The target is N-acetylmuramoyl-L-alanine amidase from Lachnoclostridium.

Target sequence: MNIKETNLSFGSMSRRSATKLIILHHAEASNCTVQDIHRWHKNNGWAGIGYHFLVRKDGSIYRGRPEWAVGAHASGSNSDSIGICFEGAYMTETMPAAQKAAGKELVAELKKKYGISKVQAHRDVCATSCPGTKFPFSDIAGAAGSAATTTPTPAKPTEKGDAWVSRLQAECNAQGFSYQTVDGLTGPNTLAGCPQLGRTSRGNITALLQERLNALGYNCGVVDGINGTKTQAAIKAYQRAHGLVADGIVGVKTWSNLLGLS

Starting minibinder sequence: NEERERRRFRRFVRRQLRENERYAERVERYVRRDPSPEPKGRLRRVRRQLRELKRLFRENPDDRSELESSMMEILEDVSWLKRYVEDQ

Backbone model:
Amino acid sequence: MNIKETNLSFGSMSRRSATKLIILHHAEASNCTVQDIHRWHKNNGWAGIGYHFLVRKDGSIYRGRPEWAVGAHASGSNSDSIGICFEGAYMTETMPAAQKAAGKELVAELKKKYGISKVQAHRDVCATSCPGTKFPFSDIAGAAGSAATTTPTPAKPTEKGDAWVSRLQAECNAQGFSYQTVDGLTGPNTLAGCPQLGRTSRGNITALLQERLNALGYNCGVVDGINGTKTQAAIKAYQRAHGLVADGIVGVKTWSNLLGLS
Amino acid sequence: NEERERRRFRRFVRRQLRENERYAERVERYVRRDPSPEPKGRLRRVRRQLRELKRLFRENPDDRSELESSMMEILEDVSWLKRYVEDQ
Repeated sequence: MNIKETNLSFGSMSRRSATKLIILHHAEASNCTVQDIHRWHKNNGWAGIGYHFLVRKDGSIYRGRPEWAVGAHASGSNSDSIGICFEGAYMTETMPAAQKAAGKELVAELKKKYGISKVQAHRDVCATSCPGTKFPFSDIAGAAGSAATTTPTPAKPTEKGDAWVSRLQAECNAQGFSYQTVDGLTGPNTLAGCPQLGRTSRGNITALLQERLNALGYNCGVVDGINGTKTQAAIKAYQRAHGLVADGIVGVKTWSNLLGLS
Repeated sequence: NEERERRRFRRFVRRQLRENERYAERVERYVRRDPSPEPKGRLRRVRRQLRELKRLFRENPDDRSELESSMMEILEDVSWLKRYVEDQ
């Protein structure tokens, strides 16, 4: 692994008190260099790039902020973390294989360097969509190649969650409606994070609704995230079949029913 | 010198707060009428983040790292909303 050193000039910085975790970010820019991010942050009046590393789409790794420094990348977590930014906009794009491999390698090296295993997405510690719902977090974070832990008792297996519910939870978090654990287990927190979908709604939560209705035998047609005529008919048919007001609006009562909570 | 830099940064944070608050108010009209949830969720998060930025600024107006990262998080959603409004 080759980290490309940079000649960036920074304002005043403090030394980090500890390194306890790695936090993953996306740049939300399809194409950017470490110099671009540094310039953007400087132009905004900030000290410079707040991340310690940038991983580009071609797999190259650049140093941003000096590794000893307190970062400026996650409010409340800057003093004890390393921030890694990934070039790209991962609400919508798919990460290239070279970038994913480089990120995985960098994370593994930093875990070894600092004797840590904890890796989090920015959205896990802050109220943000970063690093995006299409960011390949599990692949990059990886399992710690830990030496044998002396804690022999594995955590008791938790109830396996529903994959569709996990995807719904993640999307509700990403869109700013909740900050719940993504475990695929339905409950009051999952229901509370589900937004109302109007009769002509569009987007990823609408697509998840279409997937579920299709699976239940209420034909929405192609899952395109567009609440059109077929989806409206499917919603109303579902509502009638379950004793709900058939208004084509997916509110709390319809969500509760879809989640098996009523 | 150092004090001058601190004053300049504080003025910058105040300006960012004002500009983003005005933008959030302006955007609400577009968002309120949209049957789709994402614009509403992002605007809701921007408002929470602005309240948090105000709190951070009151408690430690010279904590540059915390304030800069808080503002960056707000700009993520504000940039999304600006693109959303342009597409309307």

All structures and binding changes described here were computed from predicted interfaces, not measured.

The first variant carried E73D, in the binder's third helix. E73 hydrogen-bonded to target H122 and the S75 backbone, and rested against H122 and C126. The change was predicted to be deleterious, and the binder could not be placed reliably. Aspartate keeps the charge but is one carbon shorter, so reach probably mattered.

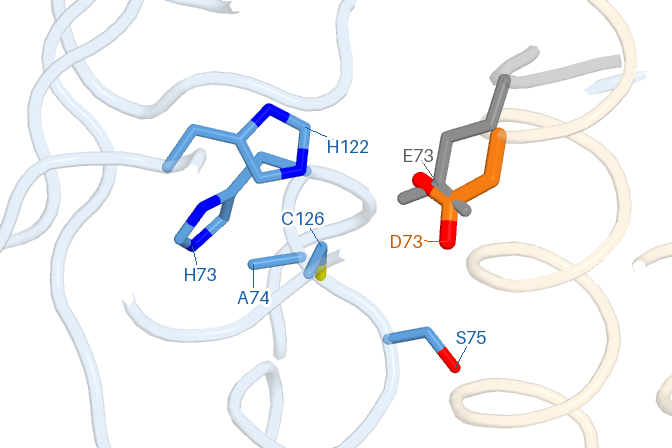
E73D beside target S75, H122 and C126, with the old side chain gray, the new one orange and target residues blue. In every panel, a dashed line is a polar contact in that particular model; the text follows the consensus of the predictions, so the two can differ.

Y23L, also made on the starting design, replaced a first-helix tyrosine that had no consistent target contact. This variant was predicted to bind more weakly. Its placement was uncertain, and the contacts did not explain the loss.

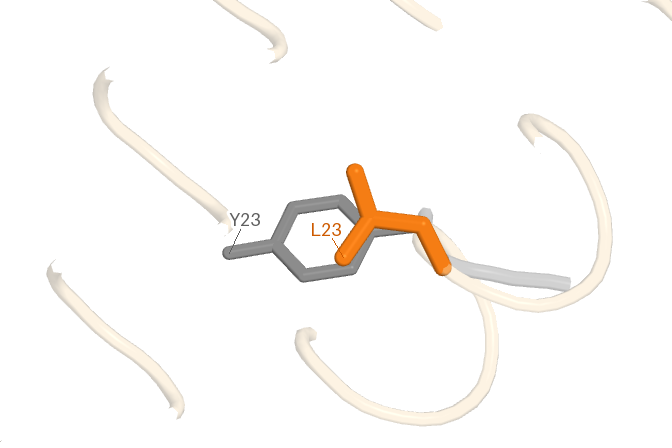
Y23L, with no target residue near enough to be drawn.

E38N/R45L/M72V spanned the second and third helices. Binder E38 touched target Q175, R45 lay against A127, T128 and G176 while hydrogen-bonding to the N173 and A174 backbones, and M72 nestled among W46, Y51 and H73. The modelled interaction got weaker. No dependable complex emerged, and the loss could not be assigned to any one change.

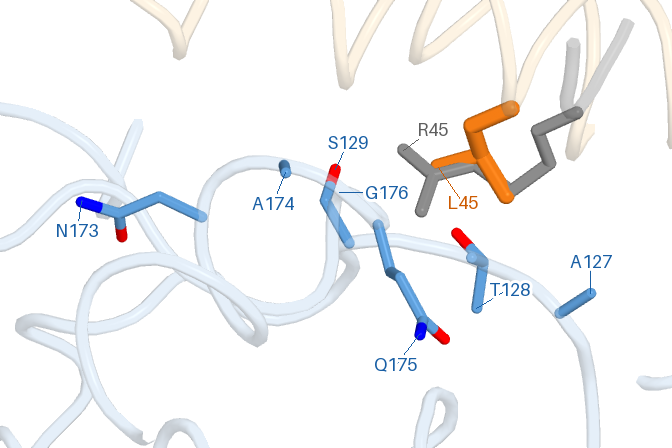
R45L near target A127, T128, N173, A174 and G176.

M71Q replaced a third-helix methionine that leaned on target W46. It was predicted to be beneficial and was carried forward. Glutamine still lay against W46 and added a hydrogen bond to it, suggesting that a polar side chain of similar length could use both the tryptophan's surface and its hydrogen-bonding capacity.

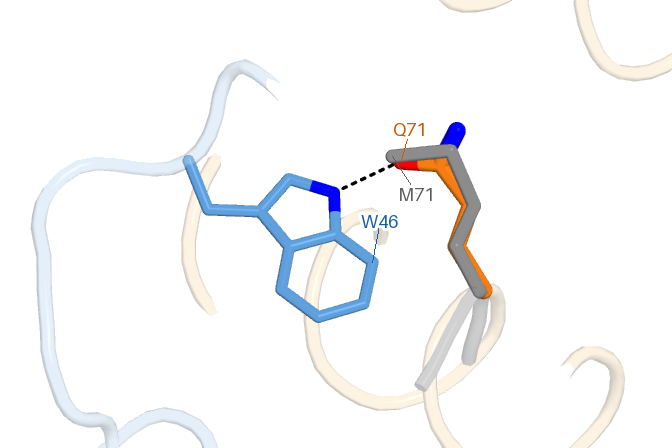
M71Q beside target W46.

On that background, R45G removed the second-helix side chain that reached target A127, T128 and the N173 and A174 backbones. Predicted binding became much weaker, with no reliable placement. Glycine cannot supply those side-chain contacts and may also have loosened the helix.

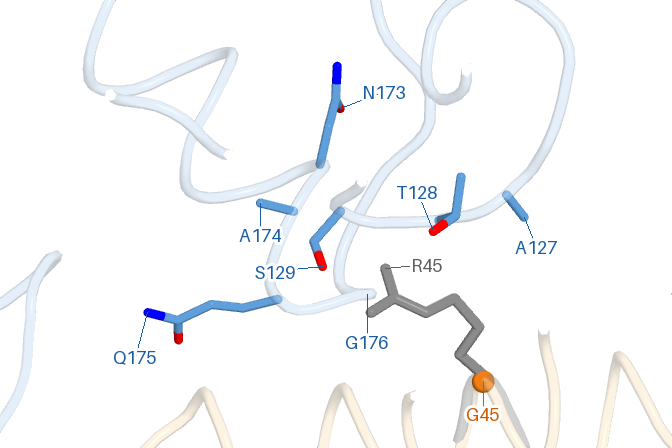
R45G laid onto the earlier design's pose, near target A127, T128, N173 and A174.

Next came P35A/E38S/E66D. Binder P35, in a loop, touched target G198 and T200, E38 touched Q175, and third-helix E66 hydrogen-bonded to S75, N78 and the G76 backbone. The combination was predicted to be strongly deleterious and left the complex poorly defined. Shortening the glutamates may have cost contacts, but the individual effects were not separated.

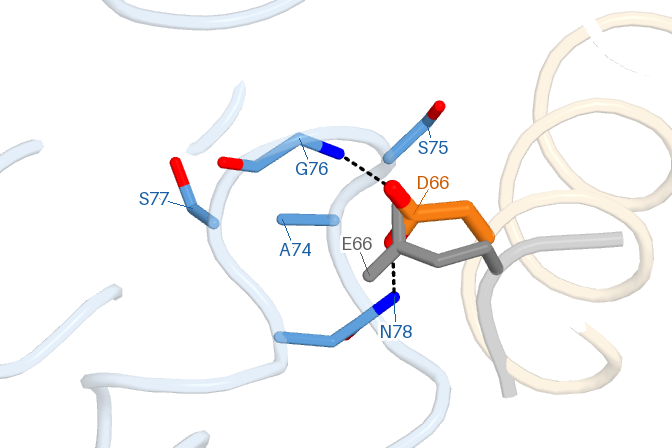
E66D beside target S75, G76 and N78.

R45A returned to the binder arginine lying along target A127, T128 and G176. The modelled interaction got far weaker, and no trustworthy arrangement was found. Because alanine favors helices, lost arginine contacts seemed a better explanation for this and R45G than flexibility alone.

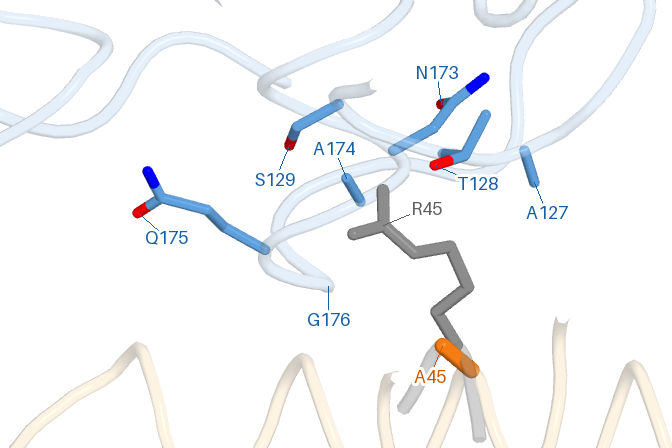
R45A near target A127, T128 and G176.

E76V replaced a third-helix glutamate that hydrogen-bonded to target T128 and S129 but sat near the similarly charged E28. The variant was predicted to bind more weakly. Valine found no lasting contact, and binder R45 and Q49 lost their hold on target A127, although R42 gained a salt bridge to E28. The glutamate's hydrogen bonds apparently outweighed any repulsion.

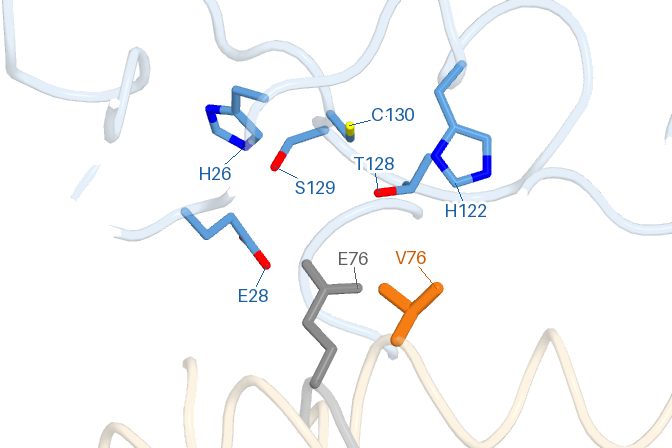
E76V near target E28, T128 and S129.

E73F put an aromatic ring in place of the glutamate bonded to target H122 and the S75 backbone. It was predicted to be highly deleterious, and the binder's position became uncertain. Phenylalanine cannot make those hydrogen bonds and was probably too bulky for this polar site.

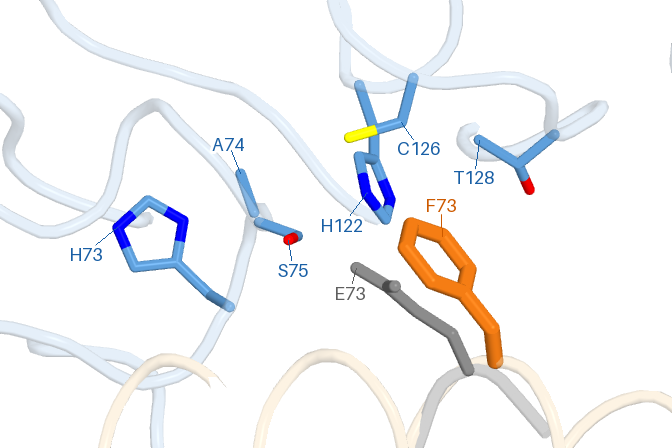
E73F among target S75, H122 and C126.

G41A added a methyl group in the second helix, where glycine only grazed target Q175, G176 and F177. The modelled interaction got stronger, making G41A/M71Q the best design so far. A41 settled against F177, and binder E38 gained hydrogen bonds to target Q175 and the N204 backbone, while P35 let go of G198 and T200. Alanine plausibly filled a small gap and steadied the helix.

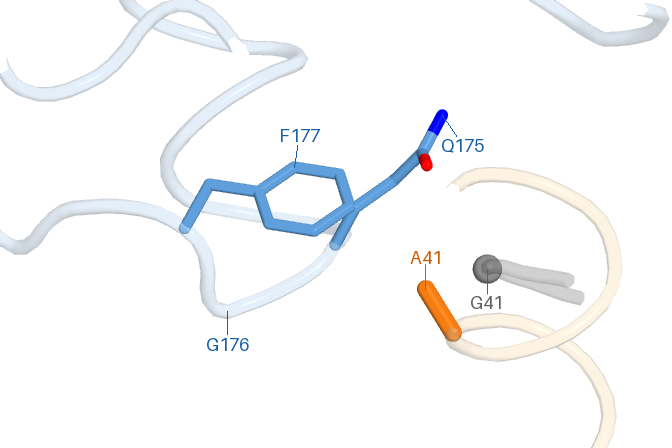
G41A beside target Q175, G176 and F177.

R45I replaced an arginine that now touched target A127 and hydrogen-bonded to the A174 backbone. This variant was predicted to bind much more weakly. Isoleucine only brushed target A127 and Y179, and the binder shifted, gaining some contacts but separating its P37 from P195 and its E38 from Q175. Losing the arginine may have unseated the second helix.

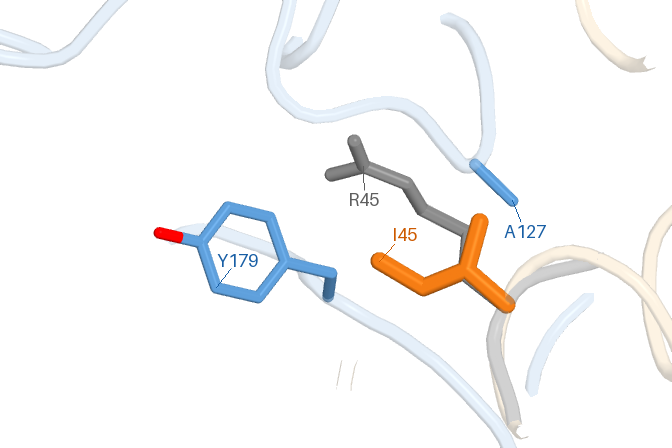
R45I near target A127 and Y179, with the old binder laid onto the new pose.

E38R reversed a charge near target E171. Binder E38 had hydrogen-bonded to target Q175, T206 and the backbone from N204 to T206. The change was predicted to be strongly deleterious. Arginine made no stable contact, and even the salt bridge from binder E68 to target R65 disappeared. Accepting hydrogen bonds probably mattered more here than complementing E171.

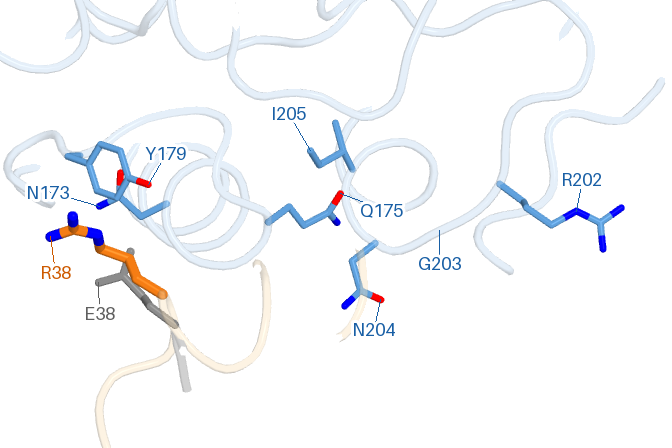
E38R near target Q175, G203, N204 and I205.

With R45T, a short polar residue replaced the arginine contacting target A127 and A174. The modelled interaction got weaker. Threonine kept no regular contact with the target, presumably because it could not span the gap.

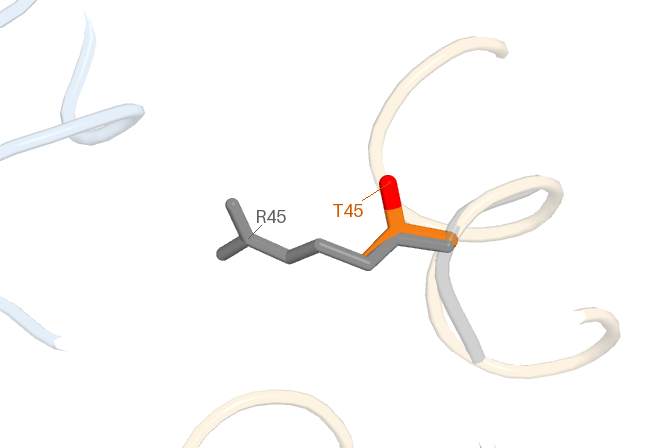
R45T with the old binder laid onto the new pose and no target residue close enough to be drawn.

E38K exchanged the glutamate bonded to target Q175 and the N204 to T206 backbone for lysine. Much weaker binding was predicted. Lysine found no steady partner, the binder moved, and its P37, R45 and E68 lost contacts as with E38R. Both results suggested that this site suits a hydrogen-bond acceptor over a positively charged donor.

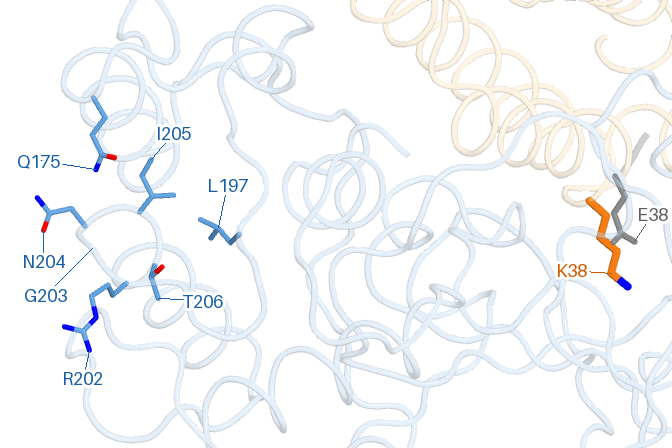
E38K near target Q175, N204, I205 and T206.

R45I/S70L/D77H joined a second-helix change to two in the third helix. Binder R45 contacted target A127 and A174, S70 just reached S75, and D77 had no consistent partner. The variant was predicted to bind more tightly, and all three changes were kept. I45 only skimmed the target, but L70 rested against target S75 and H77 hydrogen-bonded to the A127 backbone. Binder E73 gained a hydrogen bond to S75 as E66 lost one, and E76 no longer sat close to target E28. Since R45I alone was strongly unfavorable, S70L, D77H or both probably compensated for it.

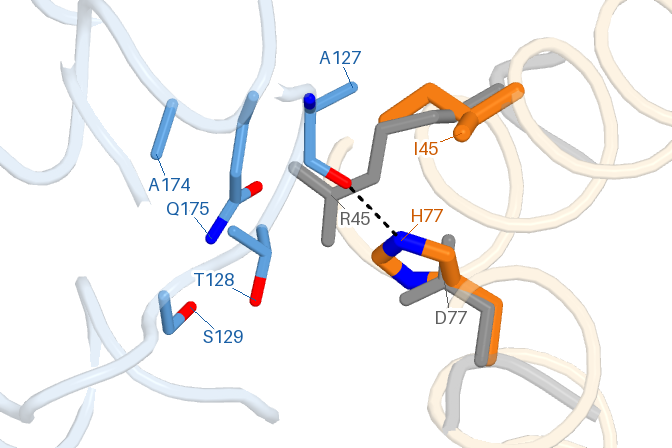
R45I and D77H near target A127, T128, A174 and Q175.

E5D/E73Q/E76Q altered three binder glutamates. First-helix E5 hydrogen-bonded to the target's S12 backbone, E73 to S75 and H122, and E76 to T128 and the S129 backbone. Against the best design so far, the modelled interaction got far weaker, with no dependable placement. Losing the third-helix charges may have been responsible, though no change was isolated.

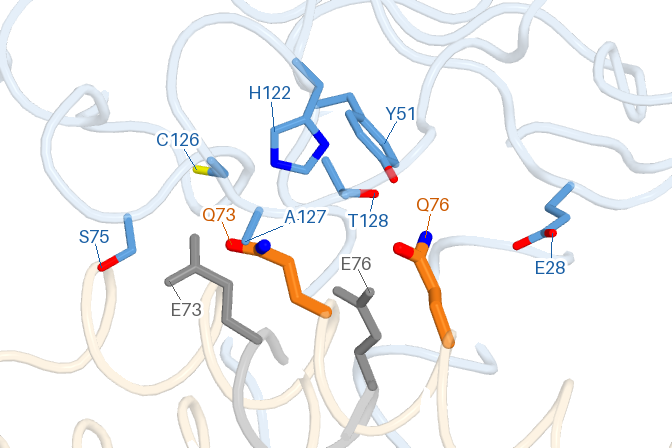
E73Q and E76Q near target E28, S75, H122 and T128.

E73R placed a long, positive side chain where glutamate bonded to target S75 and H122 and touched C126. It was predicted to be severely deleterious, and no reliable complex was obtained. Together with E73D and E73F, this suggested a need for both glutamate's charge and its length.

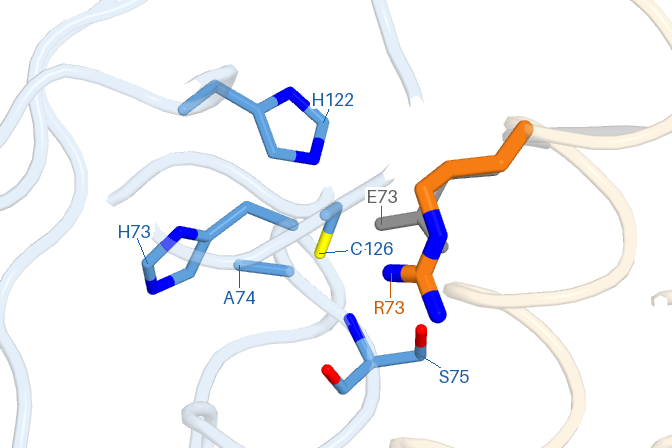
E73R laid onto the earlier design's pose, beside target S75, H122 and C126.

The best design overall carried G41A/R45I/S70L/M71Q/D77H. It had a confidently modelled interface and was predicted to bind much more tightly than the starting design.

Final sequence: NEERERRRFRRFVRRQLRENERYAERVERYVRRDPSPEPKARLRIVRRQLRELKRLFRENPDDRSELESLQMEILEHVSWLKRYVEDQ

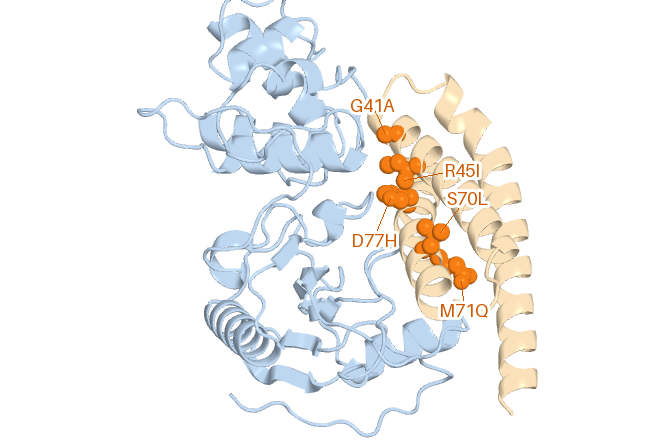
The final complex, with the target pale blue, the binder pale orange and side chains that differ from the start as orange spheres.

The predictions favored a binder whose third helix carried most of the interface. That helix did best with glutamate at 73 reaching target S75 and H122, and glutamate at 76 bonding to T128 and S129. Target W46 suited a mixture of packing, from binder E68, M72 and L75, and hydrogen bonding, from Q71. Binder S65, E66 and S69 held the target loop from G71 to N78.

In the second helix, the predictions favored binder P37 and a small alanine at 41 against target F177, with glutamate at 38 accepting hydrogen bonds around Q175 and N204. Position 45 preferred arginine to every single replacement tried, and isoleucine was favored only alongside leucine at 70 and histidine at 77. The changes to avoid were a positive charge at 38, a shorter, aromatic or positive residue at 73, and valine at 76. A nearby acid on the target was not sufficient reason to remove a well-bonded glutamate.